Biochemist: The target is an ASCH domain-containing protein from Carnobacteriaceae: MHYFMGLYDRPFELVSSGKKTVEVRLNDIKRRKLKIGDIITFNKLTNPFEEVTVRIKDLTYYQTFKEMYQDIPAKTFGSEDVTLEEMLEKTHVIYPPEKEQEWGTLAISFVRSSED

The starting design is a 75-residue minibinder: GKEEKNFLYQEFKEQFIDLDEWELKEIKVAVGSYKKFFSKEIIREALEEFGKELEKIIGKELAEEKLAELLKVLQ

The two are predicted to dock like this:
Amino acid sequence: MHYFMGLYDRPFELVSSGKKTVEVRLNDIKRRKLKIGDIITFNKLTNPFEEVTVRIKDLTYYQTFKEMYQDIPAKTFGSEDVTLEEMLEKTHVIYPPEKEQEWGTLAISFVRSSED
Amino acid sequence: GKEEKNFLYQEFKEQFIDLDEWELKEIKVAVGSYKKFFSKEIIREALEEFGKELEKIIGKELAEEKLAELLKVLQ
């Protein structure tokens, strides 16, 4: 399947440069449809003409973002030189803890299509 | 033009199908930024057409509420 997902400017640029190879989301109903081998086109939220296409290499499920960040290297998210507390604080601005508790979390590992 | 509206409609539909709370934040950022590339009237028309598709998924009442929030970003 082919999916479309938005990224803020900095994460988008880190995917485009190859520095970010994992995206994090709630494991909601929409995300539970994802499968290894599916294609994602990421769009920059601030400029609809910028996009980068990736293929899902792996899908890893955690109950919490804390468990995820303790298991997966921060640099793969594009989050070098930040503490776990800082990562969680930023994440919970986007994904409130009550939604995290309701749905669980998903780490989407991917490769850029230009590297396939 | 019609082509620009159709492009924006497809962008909204493809990225923001359910408009749950965190997606609503993301599409508001996109709508605000799209004013740099498209006229307010074209964005409004695309959002209204997207709202009709959204009605099919989340119902008329909720879709109208979320559409109204998005239209406020244009003003």

Where does it sit?

Structural biologist: Against the target's Leu45–Phe49 loop and neighbouring strands, reaching across to Asp28, Lys30 and Tyr95. All structures and effects here are computed, not measured, with each outcome drawn from comparing predicted interfaces.

Biochemist: In the binder's first helix, Glu11 grazes target Asn43 and Pro48, and Glu14 rests on target Phe4. What do E11K and E14N do together?

Structural biologist: Predicted binding is greatly improved, making this mutant the incumbent, the design that further substitutions build on. Lys11 lies against target Pro48, hydrogen-bonds to its backbone and to Asn43, and forms a salt bridge with Glu51. Asn14 keeps the Phe4 contact. The new charge pair plausibly helps, though neither substitution is isolated.

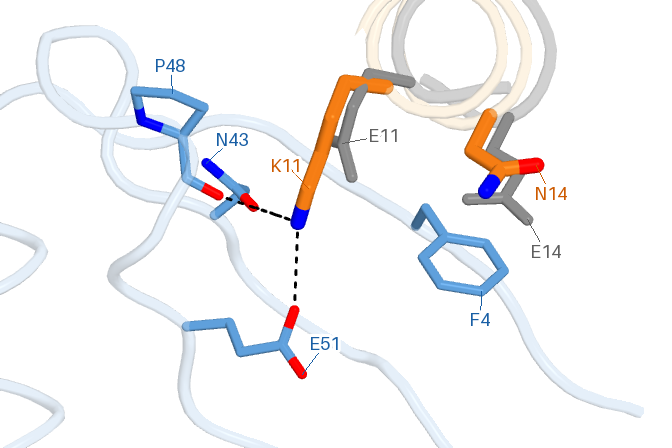
E11K and E14N near target Phe4, Asn43, Pro48 and Glu51, with old side chains gray, new ones orange and target residues blue. These views use one predicted model apiece and draw its polar contacts as dashes; the text follows the consensus of the predictions, so the two can differ.

Biochemist: And D18N, where a loop aspartate brushes target Lys30?

Structural biologist: It is predicted to be neutral, so the incumbent stays. Asparagine makes the same marginal contact, suggesting that this charge matters little here.

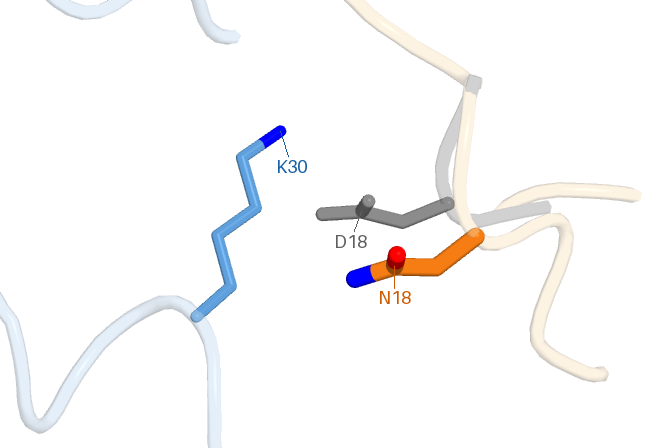
D18N beside target Lys30.

Biochemist: Trp22, in the binder's second helix, leans on target Tyr95. What about W22Y?

Structural biologist: The modelled interaction gets stronger, and Tyr22 is kept. It touches both Leu26 and Tyr95 of the target, while target Lys30 gains a salt bridge with binder Asp20 and a hydrogen bond to the binder's Asp18 backbone. The smaller ring may let that loop settle closer.

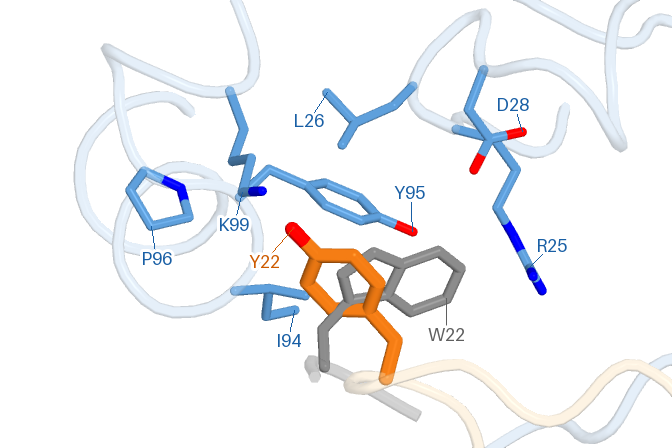
W22Y among target residues including Leu26, Asp28 and Tyr95.

Biochemist: In the first helix, Phe7 sits against target Pro48 and Phe49, and Leu8 just reaches Pro48. How does F7R with L8E fare?

Structural biologist: Predicted binding is sharply reduced. The mutant cannot be placed reliably, so its contacts are unknown. Two charged side chains probably suit this nonpolar patch poorly.

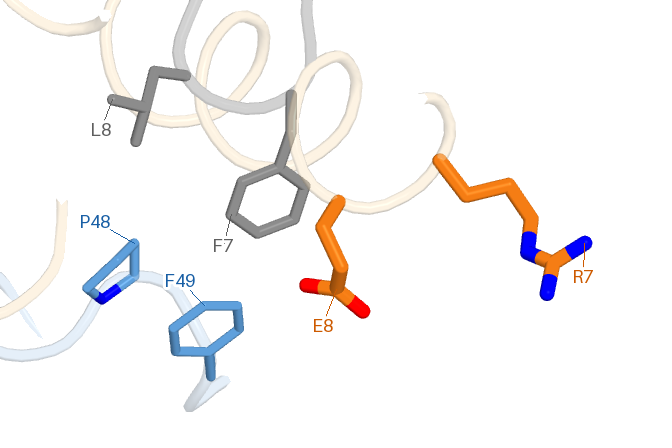
F7R and L8E laid onto the incumbent's pose, by target Pro48 and Phe49.

Biochemist: Binder Lys11 engages target Pro48 and Glu51. What happens with K11W?

Structural biologist: It is predicted to be strongly deleterious. Tryptophan hydrogen-bonds to target Asn43 and touches Leu45, but the pose shifts and binder Phe7 leaves target Phe49. Bulk apparently cannot replace lysine's salt bridge and backbone hydrogen bond.

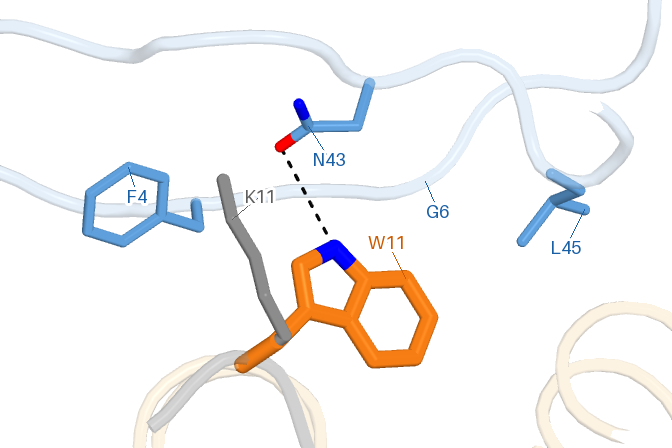
K11W near target Asn43 and Leu45, with the old binder laid onto the new pose.

Biochemist: Further along that helix, Gln15 lies against target Asn43. Q15M?

Structural biologist: The modelled interaction gets weaker. Methionine contacts target Leu45 instead, binder Phe16 loses that residue, and binder Asp18 moves from target Lys30 to Arg25. A nonpolar side chain may compete with Phe16 and rearrange the loop.

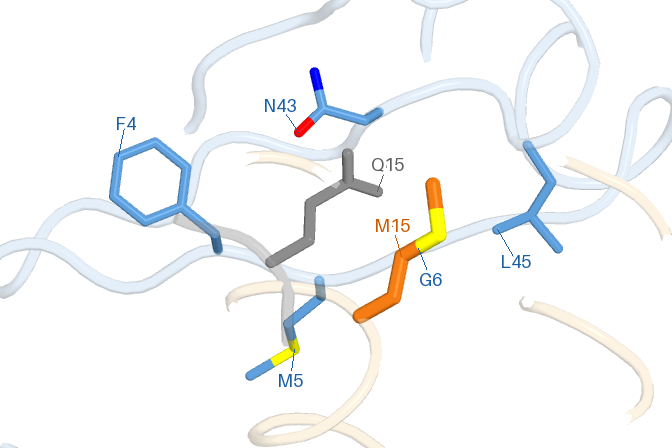
Q15M near target Asn43 and Leu45.

Biochemist: What about L8D alone, given Leu8's light touch on target Pro48?

Structural biologist: Predicted binding is greatly reduced. Aspartate finds no lasting partner, binder Phe7 loses target Pro48 and Phe49, and binder Phe16 loses target Leu45. Leucine may support the surrounding hydrophobic packing, consistent with the mutant containing L8E.

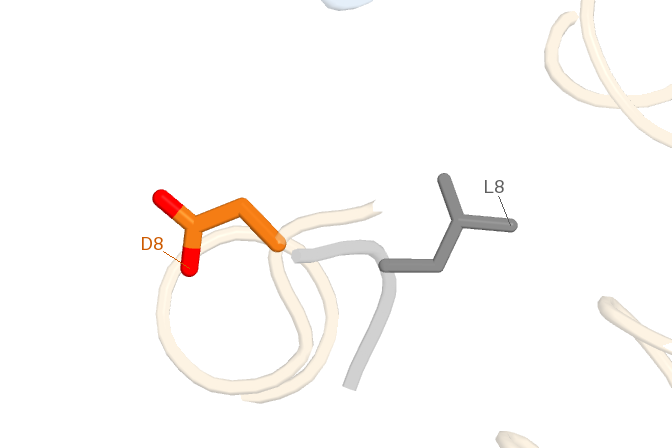
L8D, with the old binder laid onto the new pose and no target residue close enough to draw.

Biochemist: Glu26, in the second helix, contacts target Tyr8 and Leu45. What does E26W do?

Structural biologist: It makes the modelled interaction much weaker. Tryptophan additionally reaches target Gly6, Arg25 and Ile94, but binder Asp18, Asp20 and Glu23 all lose their bonds to target Lys30. The extra packing seems to cost a more valuable polar network.

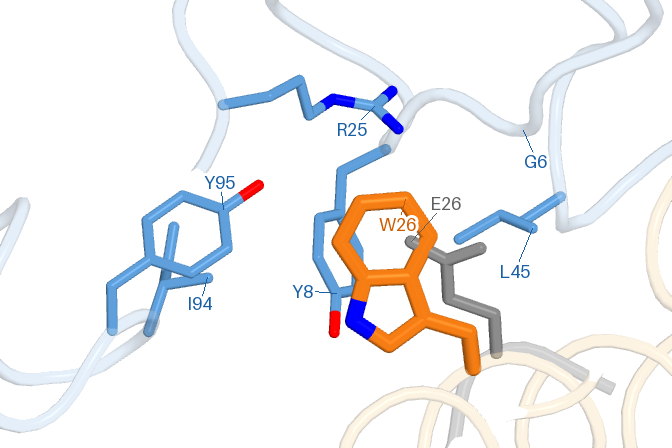
E26W among target Gly6, Tyr8, Arg25, Leu45 and Ile94.

Biochemist: And S33G, where that helix's serine rests on target Thr46?

Structural biologist: This is predicted to be beneficial and joins the incumbent. Glycine hardly reaches Thr46, but binder Tyr34 now does, while target Lys30 gains contact with binder Ile17 and trades its hydrogen bond to binder Asp18 for a salt bridge. Glycine usually destabilizes helices, but here it may allow a closer fit.

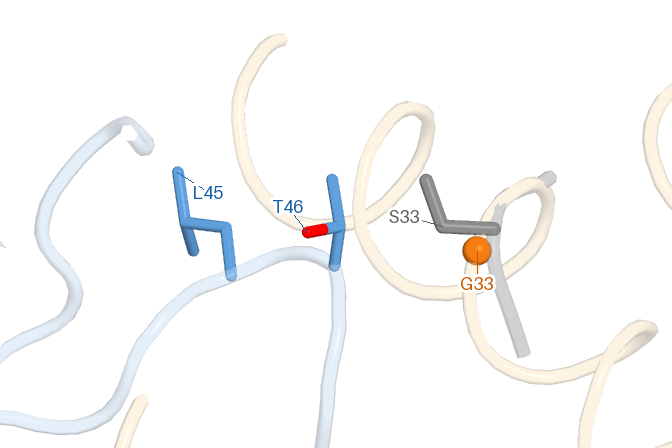
S33G beside target Leu45 and Thr46.

Biochemist: Binder Tyr34 now spans target Thr46 and Pro48. How about Y34W?

Structural biologist: Predicted binding is much reduced. Tryptophan keeps both contacts and hydrogen-bonds to the target's Leu45 backbone, yet binder Leu8 and Ile17 lose target Pro48 and Lys30, respectively. The larger ring may disturb the fit, though the contacts hardly explain so large an effect.

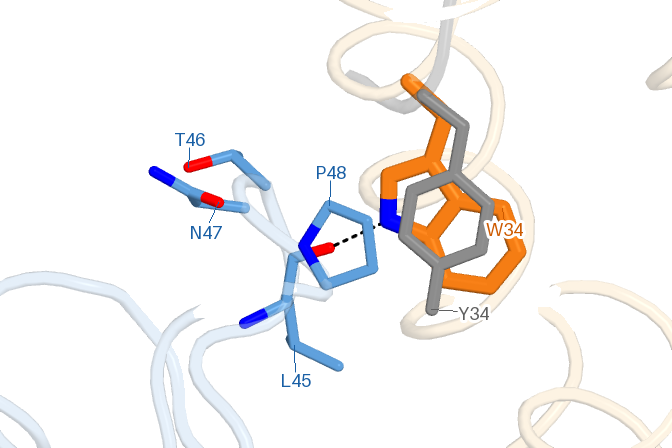
Y34W against the target's Leu45–Pro48 stretch.

Biochemist: Back in the first helix, Asn14 touches target Phe4. N14I?

Structural biologist: The prediction is deleterious. Isoleucine still meets Phe4, and binder Leu8 loses target Pro48. The cause is unclear from these contacts.

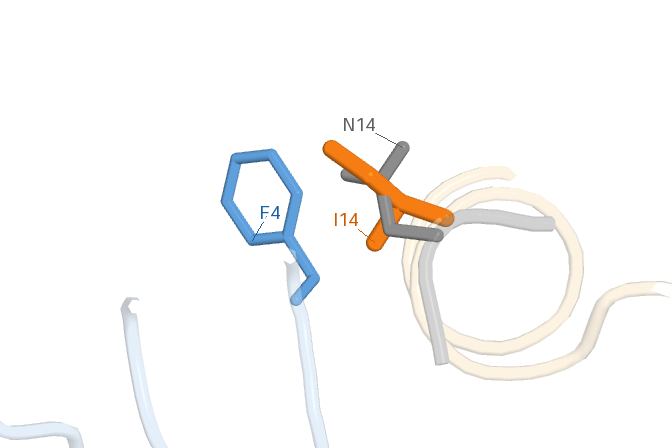
N14I beside target Phe4.

Biochemist: What of F7S with E26Y? Phe7 covers target Pro48 and Phe49, and Glu26 meets target Tyr8 and Leu45.

Structural biologist: The modelled interaction gets far weaker. Ser7 has no stable contact. Tyr26 adds target Gly6, Arg25 and a hydrogen bond to Tyr95, while binder Asp18 loses its salt bridge to target Lys30. Either substitution could be responsible, since both resemble earlier unfavorable mutants.

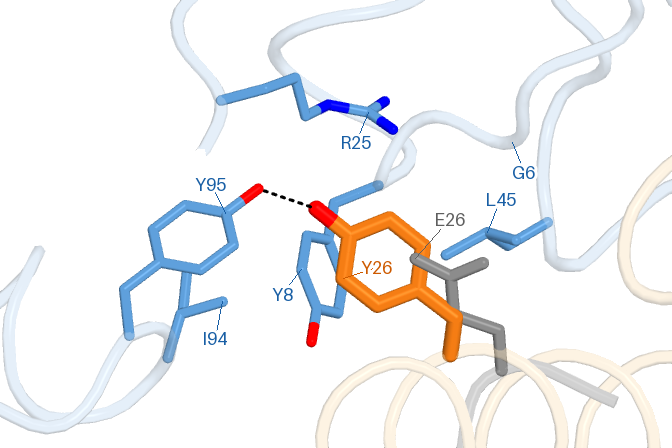
E26Y among target Tyr8, Arg25, Leu45 and Tyr95.

Biochemist: Ala30, in the second helix, skims target Leu45. What follows from A30L?

Structural biologist: Reduced predicted binding. Leucine only grazes target Asn43 and Leu45, while binder Gln15 loses Asn43 and binder Glu26 loses target Tyr8. The added bulk probably displaces neighbours without packing well itself.

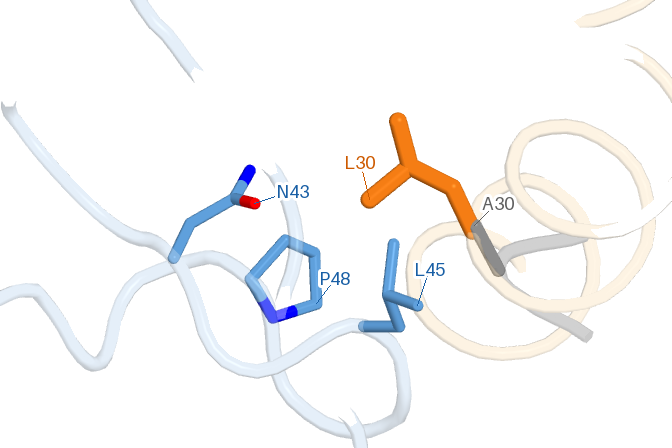
A30L near target Asn43, Leu45 and Pro48.

Biochemist: And Q15L, replacing the glutamine against target Asn43?

Structural biologist: That is predicted to be highly deleterious. Like methionine, leucine goes to target Leu45, and binder Asp18 abandons target Lys30 for Arg25. Both results suggest that polar glutamine helps keep the adjoining loop in place.

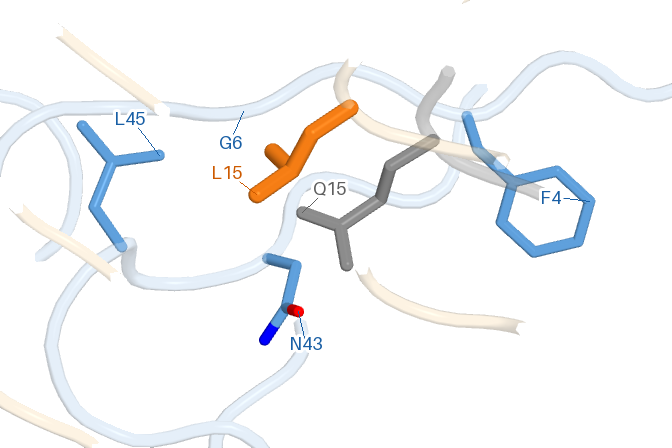
Q15L near target Asn43 and Leu45.

Biochemist: The binder's loop residue Asp20 pairs with target Lys30 but sits near the like-charged target Asp28. What does D20W do?

Structural biologist: Predicted binding is severely reduced. Tryptophan makes no persistent contact, and two more salt bridges go: binder Asp18 to target Lys30, and binder Glu21 to target Lys99. Aspartate's attraction to Lys30 seems to outweigh the nearby repulsion.

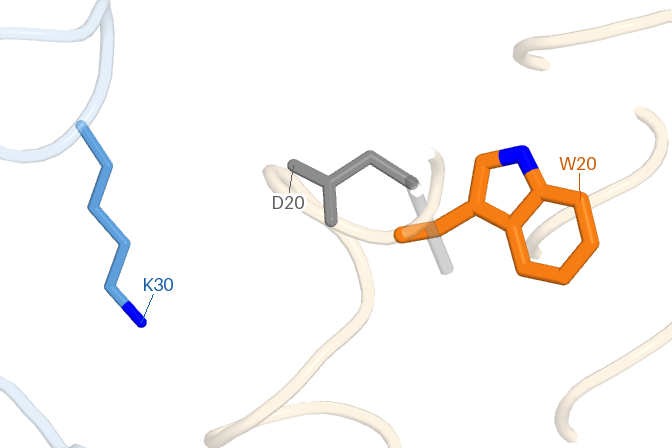
D20W near target Lys30.

Biochemist: In the second helix, Val29 lightly touches target Tyr8, Leu45 and Thr46, while Phe37 lies over target Asn47, Pro48 and Phe49. How about V29Y with F37Q?

Structural biologist: Predicted binding is essentially unchanged, so the incumbent stands. Tyr29 packs more fully against valine's three partners, and Gln37 swaps aromatic packing for a hydrogen bond to Asn47. A gain may offset a loss, or both may be neutral.

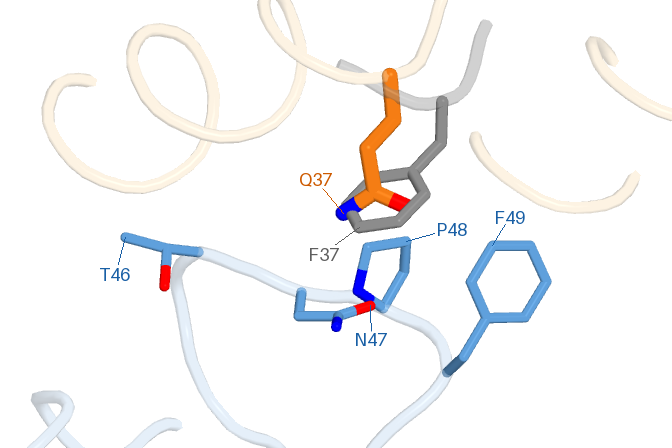
F37Q beside target Asn47, Pro48 and Phe49.

Biochemist: Which design ranks best overall?

Structural biologist: The one carrying E11K, E14N, W22Y and S33G. Its interface is confidently modelled, and predicted binding is greatly improved over the start: GKEEKNFLYQKFKNQFIDLDEYELKEIKVAVGGYKKFFSKEIIREALEEFGKELEKIIGKELAEEKLAELLKVLQ

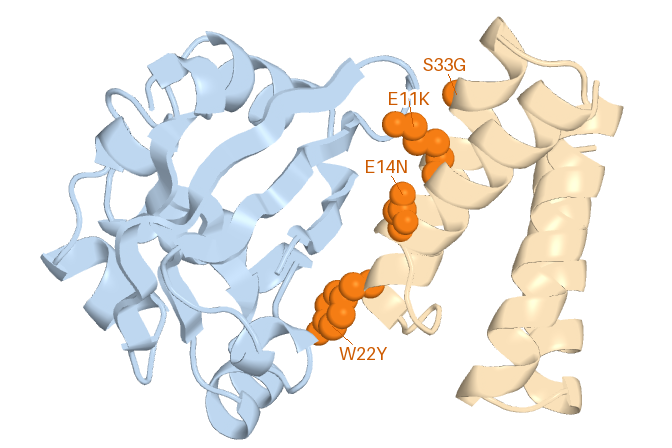
The final complex, with the target pale blue, the binder pale orange and side chains that differ from the start as orange spheres.

Biochemist: So what does this target want from a binder?

Structural biologist: The predictions favor nonpolar and aromatic cover for the target's Leu45–Phe49 loop, supplied by binder Phe7, Leu8, Phe16, Tyr34, Phe37 and Phe38, although Gln37 is tolerated alongside Tyr29. They also favor complementary charges: binder Lys11 facing target Glu51, and binder Asp20 and Glu23 around target Lys30. Elsewhere on the binder, they prefer polar Asn14, Gln15 and Glu26, tyrosine at 22, and small residues at 30 and 33.

They argue against acids at binder position 8, aliphatic replacements at 14 and 15, and tryptophan at 11, 20, 26 or 34. Larger side chains often gain local contacts while the interface loses others, so judge each substitution across the whole site.